A tyrosine, set in a helix among polar and charged neighbours, is the most distinctive residue of this site on CutA, the periplasmic divalent cation tolerance protein. The binder, an 88-residue miniprotein, faces it mainly with its first two helices.

Target sequence: MEANIIFTTVPNKEVGDQIANYLVKHKLAACVNILPTVTSIYKWKGKVQKEEELLLMIKSIKQLNVASFEAIKNIHPYDTPEIITVEINDGDPAYLNWISTIIE

Starting binder: LTPKEQYDRVVGMPGLRVLKALMRLARRSGSPRLRREARRINREGFRLLSEEDPDRAEMDAVFAEAEALIPEARRAVAARGLNPDDLQ

This is the structural model for those sequences.
């Protein structure tokens, strides 16, 4: 089983809490960190945009990603929310094993 | 994961879709009352979904209340010249 991190940004704490609680309760994630403030800078329709958002770091396993993406999309207020993943190449064995227990 | 294990992890997903649809429709409706009611129902749904052992009848009632408001919210969106189906 391959541990990975899902990243998604949310417009406010309430949405972040809704996503995080759903994923943990339904065993789609072992842990979710909500980082309080990120500044999102990007170009849209020819203009540079700047927005304040929160970042979710979702620790889970790759096997659950599709279900997790669906849950996030169904809660997130945006039509196409930012959702990406990063593989965890190495880590403390006890911690990585604990992440895997969400499917046990 | 077995098919059952995958299903168990997404139980309640149809209810989430209803809540999101109602929130979108209420926002586009221009109605302060529909927005207020949609927010109340959405918060109650997520409160129940976060409980360790939520009352099933309570959860069913919340999702049913959300579904009951969808037709009115769709009519309010359409009354503004917007396509209610653009939320899908």
């Amino acid at each position: 089983m391959e541990a990975n991190i899902i990243f998604t940004t949310v417009p406010n704490k309430e949405v972040g809490d809704q996503i995080a609680n759903y994923l943990v309760k339904h065993k789609l994630a072992a842990c979710v960190n909500i980082l309080p403030t990120v500044t999102s800078i990007y170009k849209w329709k020819g203009k540079v945009q700047k927005e304040e958002e929160l970042l979710l770091m979702i620790k889970s396993i790759k096997q659950l990603n599709v279900a997790s993406f669906e849950a996030i999309k169904n809660i997130h207020p945006y039509d196409t929310p930012e959702i990406i993943t990063v593989e965890i190449n190495d880590g403390d064995p006890a911690y990585l094993n604990w992440i895997s227990t969400i499917i046990e | 994961l077995t098919p059952k294990e995958q299903y168990d992890r997404v139980v309640g997903m149809p209810g989430l879709r209803v809540l999101k649809a109602l929130m979108r429709l209420a926002r586009r409706s221009g109605s302060p009352r529909l927005r207020r009611e949609a927010r109340r129902i959405n918060r109650e749904g997520f409160r129940l979904l976060s409980e360790e052992d939520p009352d099933r009848a309570e959860m069913d009632a919340v999702f049913a209340e959300a579904e009951a408001l969808i037709p009115e919210a769709r009519r309010a969106v359409a009354a503004r010249g917007l396509n209610p189906d653009d939320l899908q």

Every structure and effect on binding described here comes from computation, not experiment. Each mutant is built on the reference, the best design so far, and compared with it.

## L48T and L49G

All told, this mutant is predicted to bind more weakly than the reference. At the end of binder helix 2, L48 only grazes target K25, while L49 hydrogen-bonds to it through backbone. The mutant has no reliable pose. Glycine may loosen the helix end, but the swaps cannot be separated.

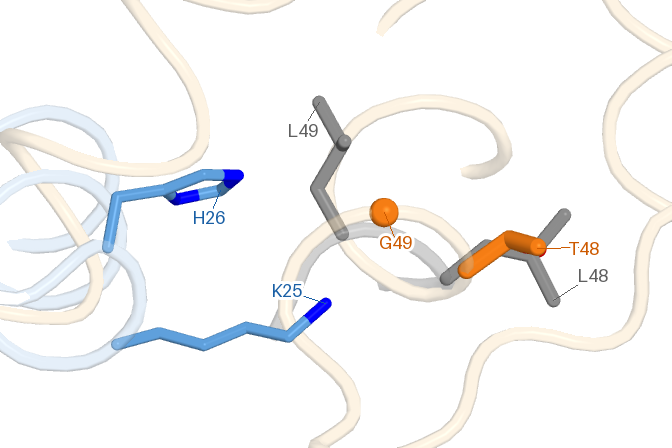
L49G and L48T, overlaid on the earlier pose near target K25 and H26, with old side chains gray, new ones orange and target residues blue. Throughout, dashed lines are the polar contacts of just the one model drawn; the discussion ignores those that don't recur across predictions.

## V11L

Set against the reference, V11L is an equivalent binder in the model. In binder helix 1, valine skims target Y22 and H26, whereas leucine makes a backbone hydrogen bond with Y22. The new contact brings no evident advantage, and valine stays.

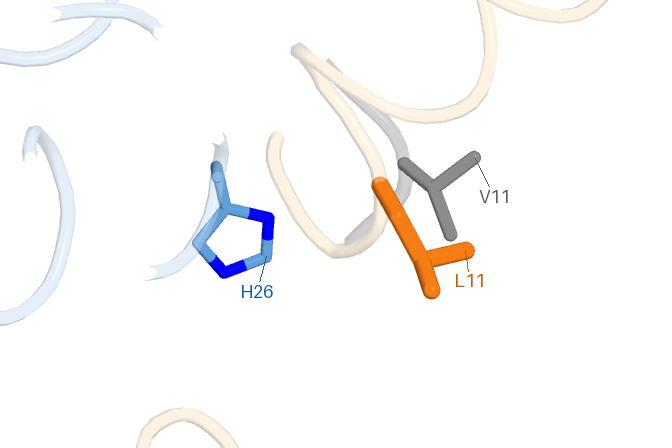
V11L beside target H26.

## R9W, K20L and R43M

This mutant's predicted binding underperforms the reference. In binder helix 1, R9 hydrogen-bonds to the backbone of target K27 and I102, and K20 to that of K73, H76 and Y78. R43, in helix 2, forms a salt bridge with target E14. Hydrophobic replacements plausibly forfeit these polar links, though no dependable pose shows which loss matters.

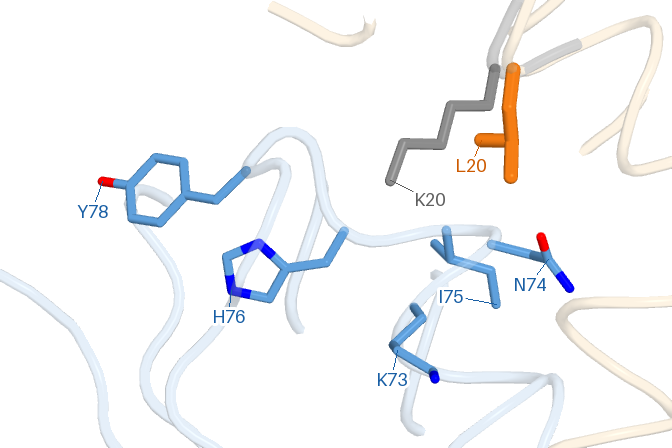
K20L, overlaid on the earlier pose, with target K73, N74, H76 and Y78.

## R9K and R27Q

Against the reference, this mutant ties on predicted affinity. Binder R9 gives up its backbone bonds and its packing on target L28, and R27, also in helix 1, its light touch on target P77. Neither replacement holds a steady contact, although binder Q6 gains a hold on target Q63. Both arginines appear replaceable here, but the reference stands.

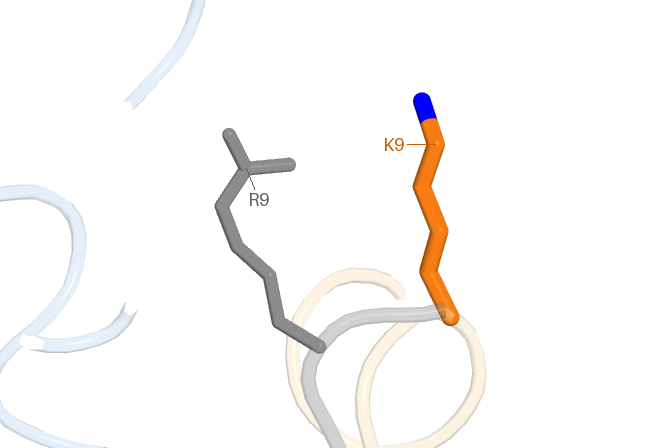
R9K, with the old binder laid onto the new pose and no target residue near enough to draw.

## F46M

All told, F46M is predicted to bind more strongly and becomes the reference. In binder helix 2, phenylalanine rests against target Q18 and I75; methionine keeps both and adds Y22. Its flexible chain probably fits between them better than a rigid ring. Elsewhere, binder Q6 engages target Q63 and binder L49 gains a backbone bond with target H26, while binder E51 loses its bond with target K25.

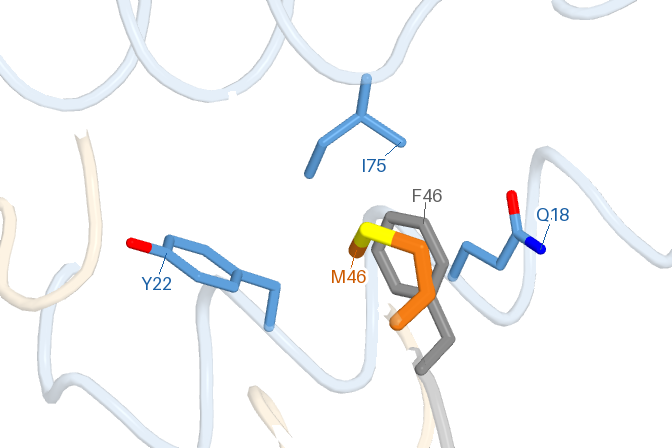
F46M among target Q18, Y22 and I75.

## R9G and K20E

Set against the reference, this mutant is a far weaker binder in the model. Glycine removes the side chain with which binder R9 meets target K27, I102, L64 and I103. Glutamate at binder position 20 cannot donate hydrogen bonds to the backbone of target K73, H76 and Y78, and would likely repel their carbonyl oxygens. No convincing pose emerges, and either swap could contribute.

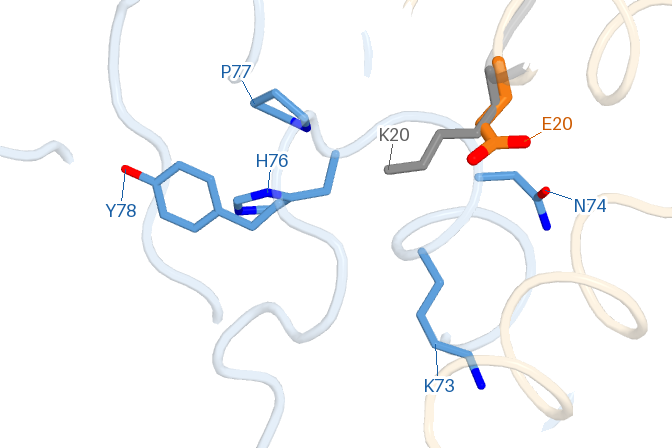
K20E, overlaid on the earlier pose, facing target K73, H76 and Y78.

## V10A, L16N and E52R

This mutant's computed binding falls far short of the reference. In binder helix 1, V10 lies against target A67, and L16 nestles among target Y22, A71, N74 and I75. Binder loop residue E52 barely reaches target K25. The pose becomes uncertain. A polar asparagine in that largely greasy patch is a plausible cause, though the smaller alanine and the charge reversal may also cost.

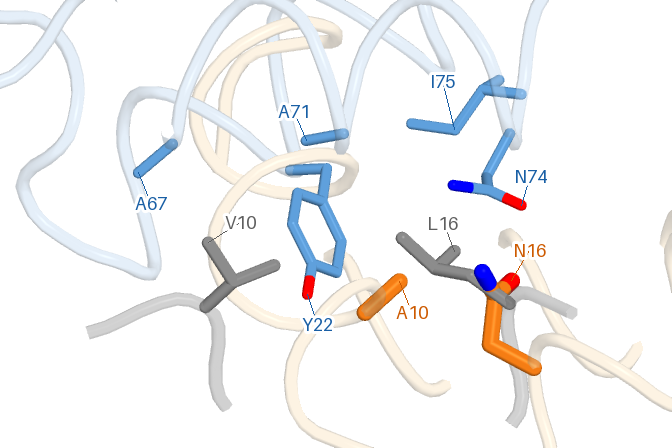
L16N and V10A, overlaid on the earlier pose, with target Y22, A67, A71, N74 and I75.

## N42D, M46F and E51K

Against the reference, this mutant loses heavily on predicted affinity. Binder N42, in helix 2, and E51, in the following loop, only brush target Q18 and K25 respectively, while M46 packs against Q18, Y22 and I75. No trustworthy pose remains. Since the starting design accommodates F46, the new charges may add to the loss, with binder K51 perhaps repelling target K25.

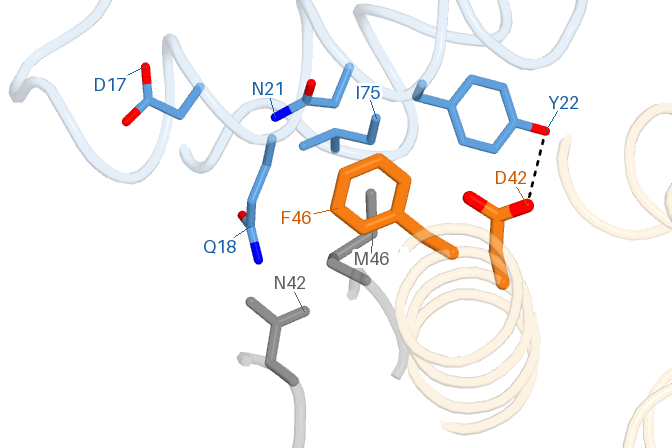
M46F and N42D near target D17, Q18, N21, Y22 and I75.

## Y7E

All told, Y7E is expected to bind more strongly, and it is carried forward. Neither side chain at this position in binder helix 1 touches the target consistently. Binder M13 gains packing on target A71, while binder Q6 and V10 release target Q63 and A67. The contacts do not readily explain the gain.

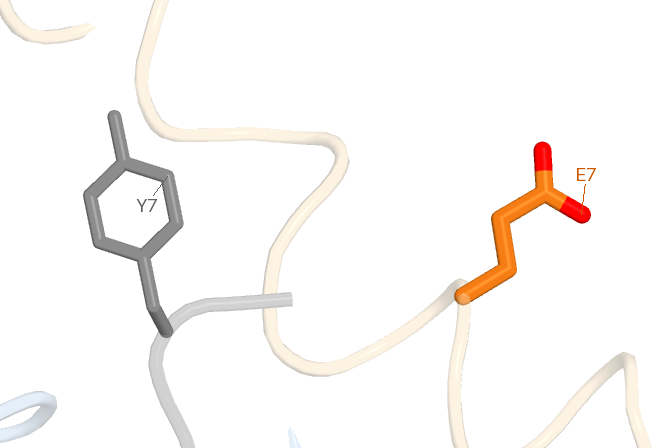
Y7E, with the old binder laid onto the new pose and no target residue within drawing range.

## L87N

Set against the reference, L87N is predicted to be an equivalent binder. Leucine and asparagine alike, in the binder's terminal loop, make only glancing contact with target D79. So peripheral a position seems indifferent to polarity, and the swap is not adopted.

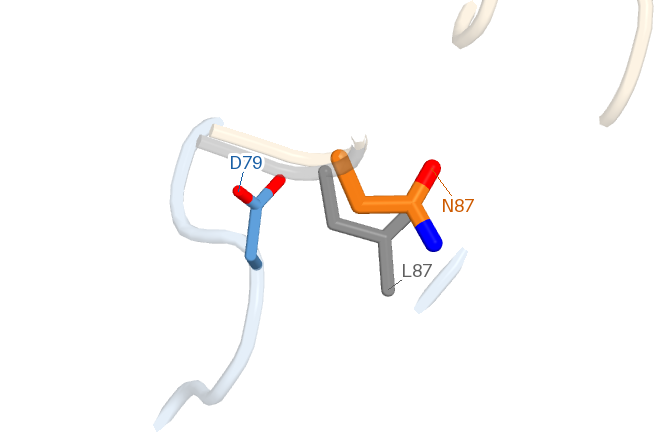
L87N beside target D79.

## L16D

The modelled binding of L16D greatly underperforms the reference. Binder L16 fills the patch formed by target Y22, A71, N74 and I75, and with aspartate no credible pose is found. This swap isolates the position: burying a short, charged side chain probably sacrifices both packing and hydration.

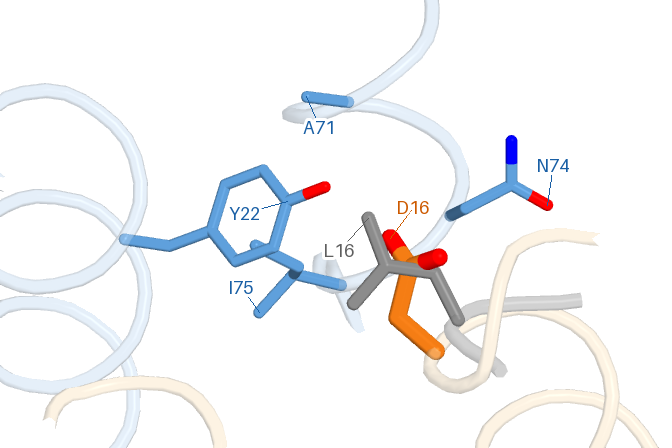
L16D, overlaid on the earlier pose, among target Y22, A71, N74 and I75.

## Q6A and E51D

Against the reference, this mutant wins on predicted affinity and replaces it. In binder helix 1, Q6 has no steady partner, whereas alanine lightly meets target L28, Q63, L64 and A67. Shortening binder E51 removes a faint contact with target K25. Binder R9 shifts its backbone bond from target I102 to I103, and binder M13 leaves target A71. A small residue may let the helix settle closer, but neither swap is tested alone.

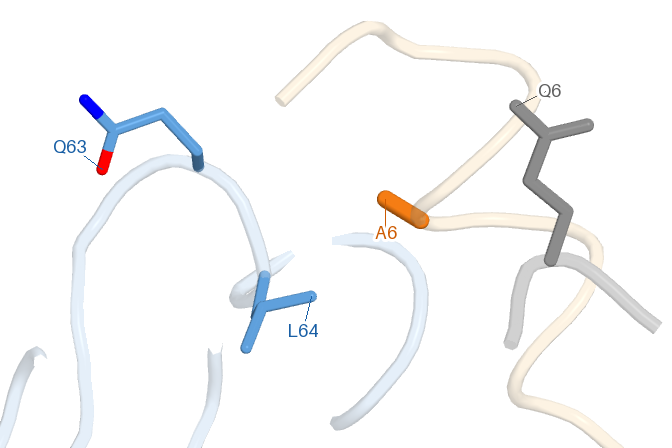
Q6A near target Q63 and L64, with the old binder laid onto the new pose.

## K20M

All told, K20M is predicted to bind far more weakly. Binder K20 lies along target N74 and bonds to the backbone of K73, H76 and Y78, where a target helix turns into a loop. Methionine has similar reach but no amine, and the pose is no longer well defined. The charged, hydrogen-bonding tip thus appears to be what matters, consistent with the mutants carrying leucine or glutamate here.

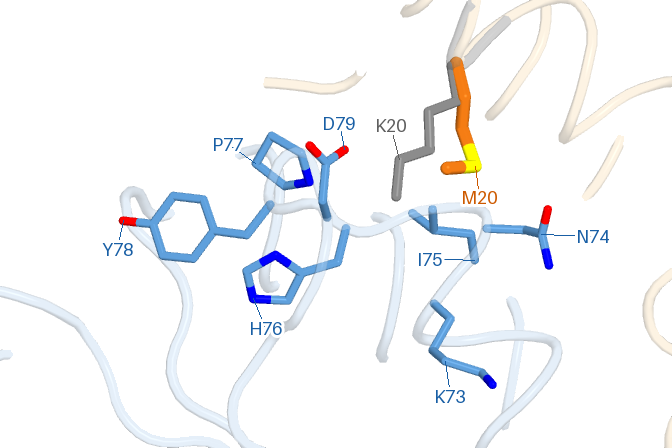
K20M, overlaid on the earlier pose, with target K73, N74, H76 and Y78.

## S50E

Set against the reference, S50E is a weaker binder by prediction. Serine, at the end of binder helix 2, sits against target N21. Glutamate keeps that contact and adds a salt bridge to target K25, and binder R24 pairs with target D79. However, binder M46 loses target Y22, suggesting that exposed ion pairs do not repay disturbed packing.

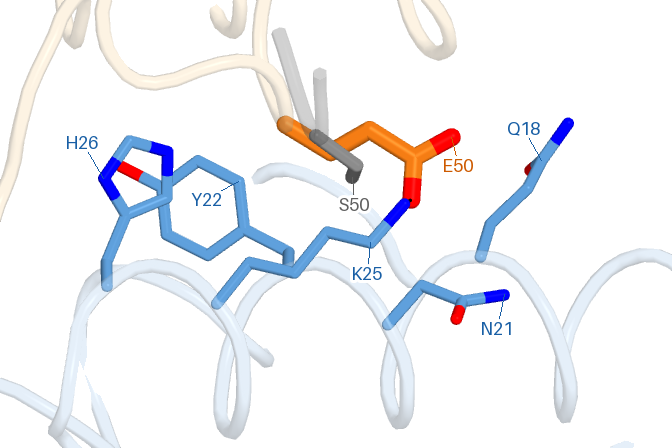
S50E near target N21, Y22 and K25.

## P14L, R39Q and L87N

This mutant's predicted binding outperforms the reference, and all three swaps are kept. Binder position 14 has no stable target contact before or after, Q39 gives up the salt bridge of R39 with target E14, and binder position 87 still grazes target D79. Binder E5 and D8 gain salt bridges to target K27 and K25 respectively. Removing proline may regularize helix 1, but this remains an inference; only L87N has been tried alone, with little effect.

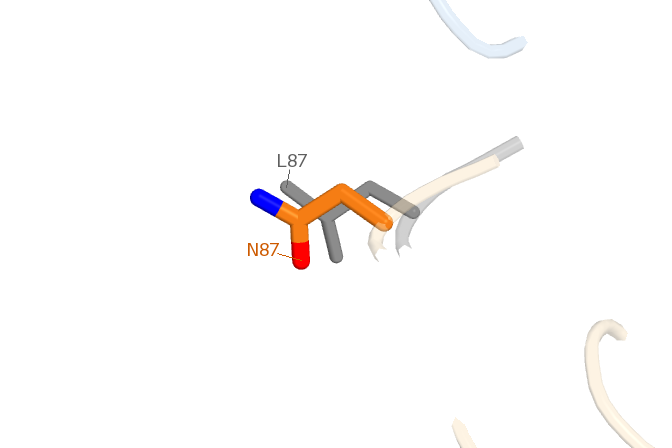
L87N, with the old binder laid onto the new pose and no target residue close enough to show.

## R24I

Against the reference, R24I ties on computed affinity. Arginine in binder helix 1 forms a salt bridge with target D79, whereas isoleucine finds no lasting partner. This pairing at the rim apparently contributes little, and the reference is unchanged.

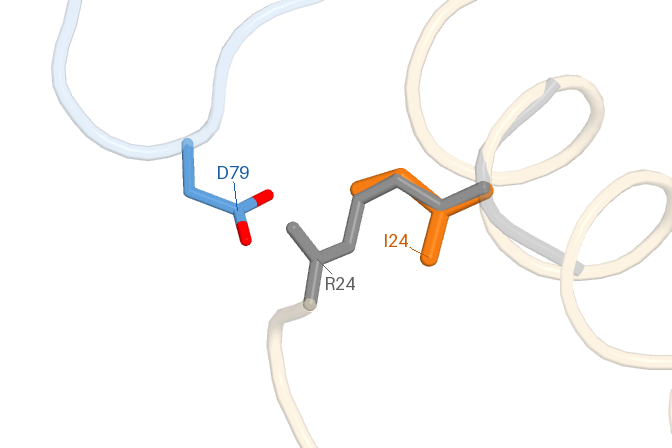
R24I near target D79.

## L16E, L49F and N87R

All told, this mutant is predicted to bind far more weakly. Binder L16 packs against target Y22, A71, N74 and I75; binder L49 leans on Y22 and has a backbone bond with H26; binder N87 skims target D79. No reliable pose results. Glutamate at 16 probably repeats the problem of aspartate, although the other swaps may contribute.

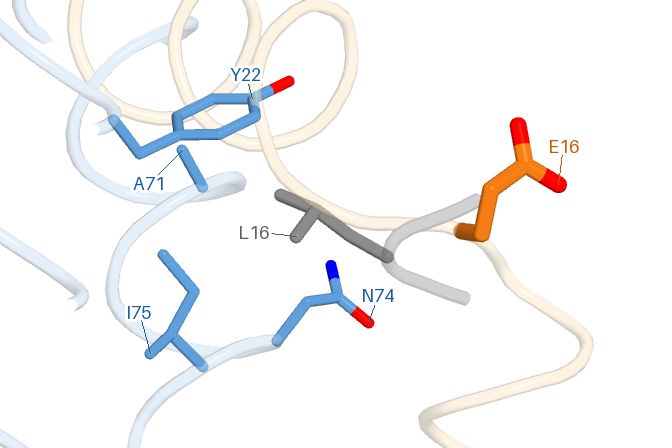
L16E, overlaid on the earlier pose, among target Y22, A71, N74 and I75.

## What the target asks of a binder

The best design carries Q6A, Y7E, P14L, R39Q, F46M, E51D and L87N. It has a confidently modelled interface and is predicted to bind far more strongly than the start.

Final binder: LTPKEAEDRVVGMLGLRVLKALMRLARRSGSPRLRREAQRINREGMRLLSDEDPDRAEMDAVFAEAEALIPEARRAVAARGLNPDDNQ

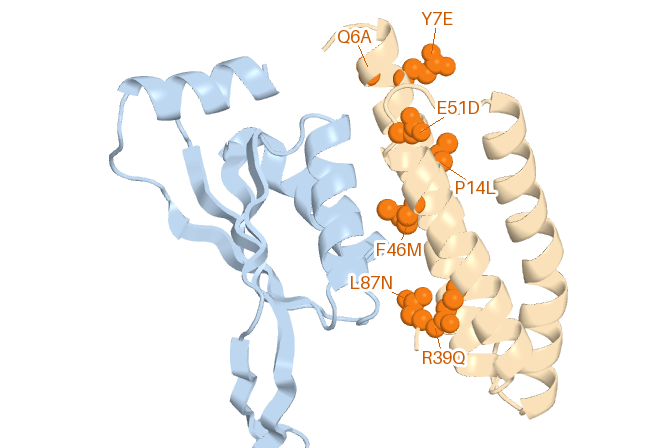
The final complex, with the target pale blue, the binder pale orange and side chains that differ from the start as orange spheres.

The predictions favor nonpolar packing around target Y22 and I75, supplied by leucine at binder position 16 and flexible methionine at 46, with binder L49 also resting on Y22. They favor lysine at binder position 20, whose amine can meet the backbone of target K73, H76 and Y78. Small residues suit binder position 50 and, less certainly, position 6.

Complementary charges line the rim, including binder E5, D8 and R43 opposite target K27, K25 and E14, but a salt bridge alone does not guarantee a predicted gain. The models argue against charged or polar residues at binder position 16, against losing the amine at 20, and against adding an ion pair at the expense of packing on target Y22.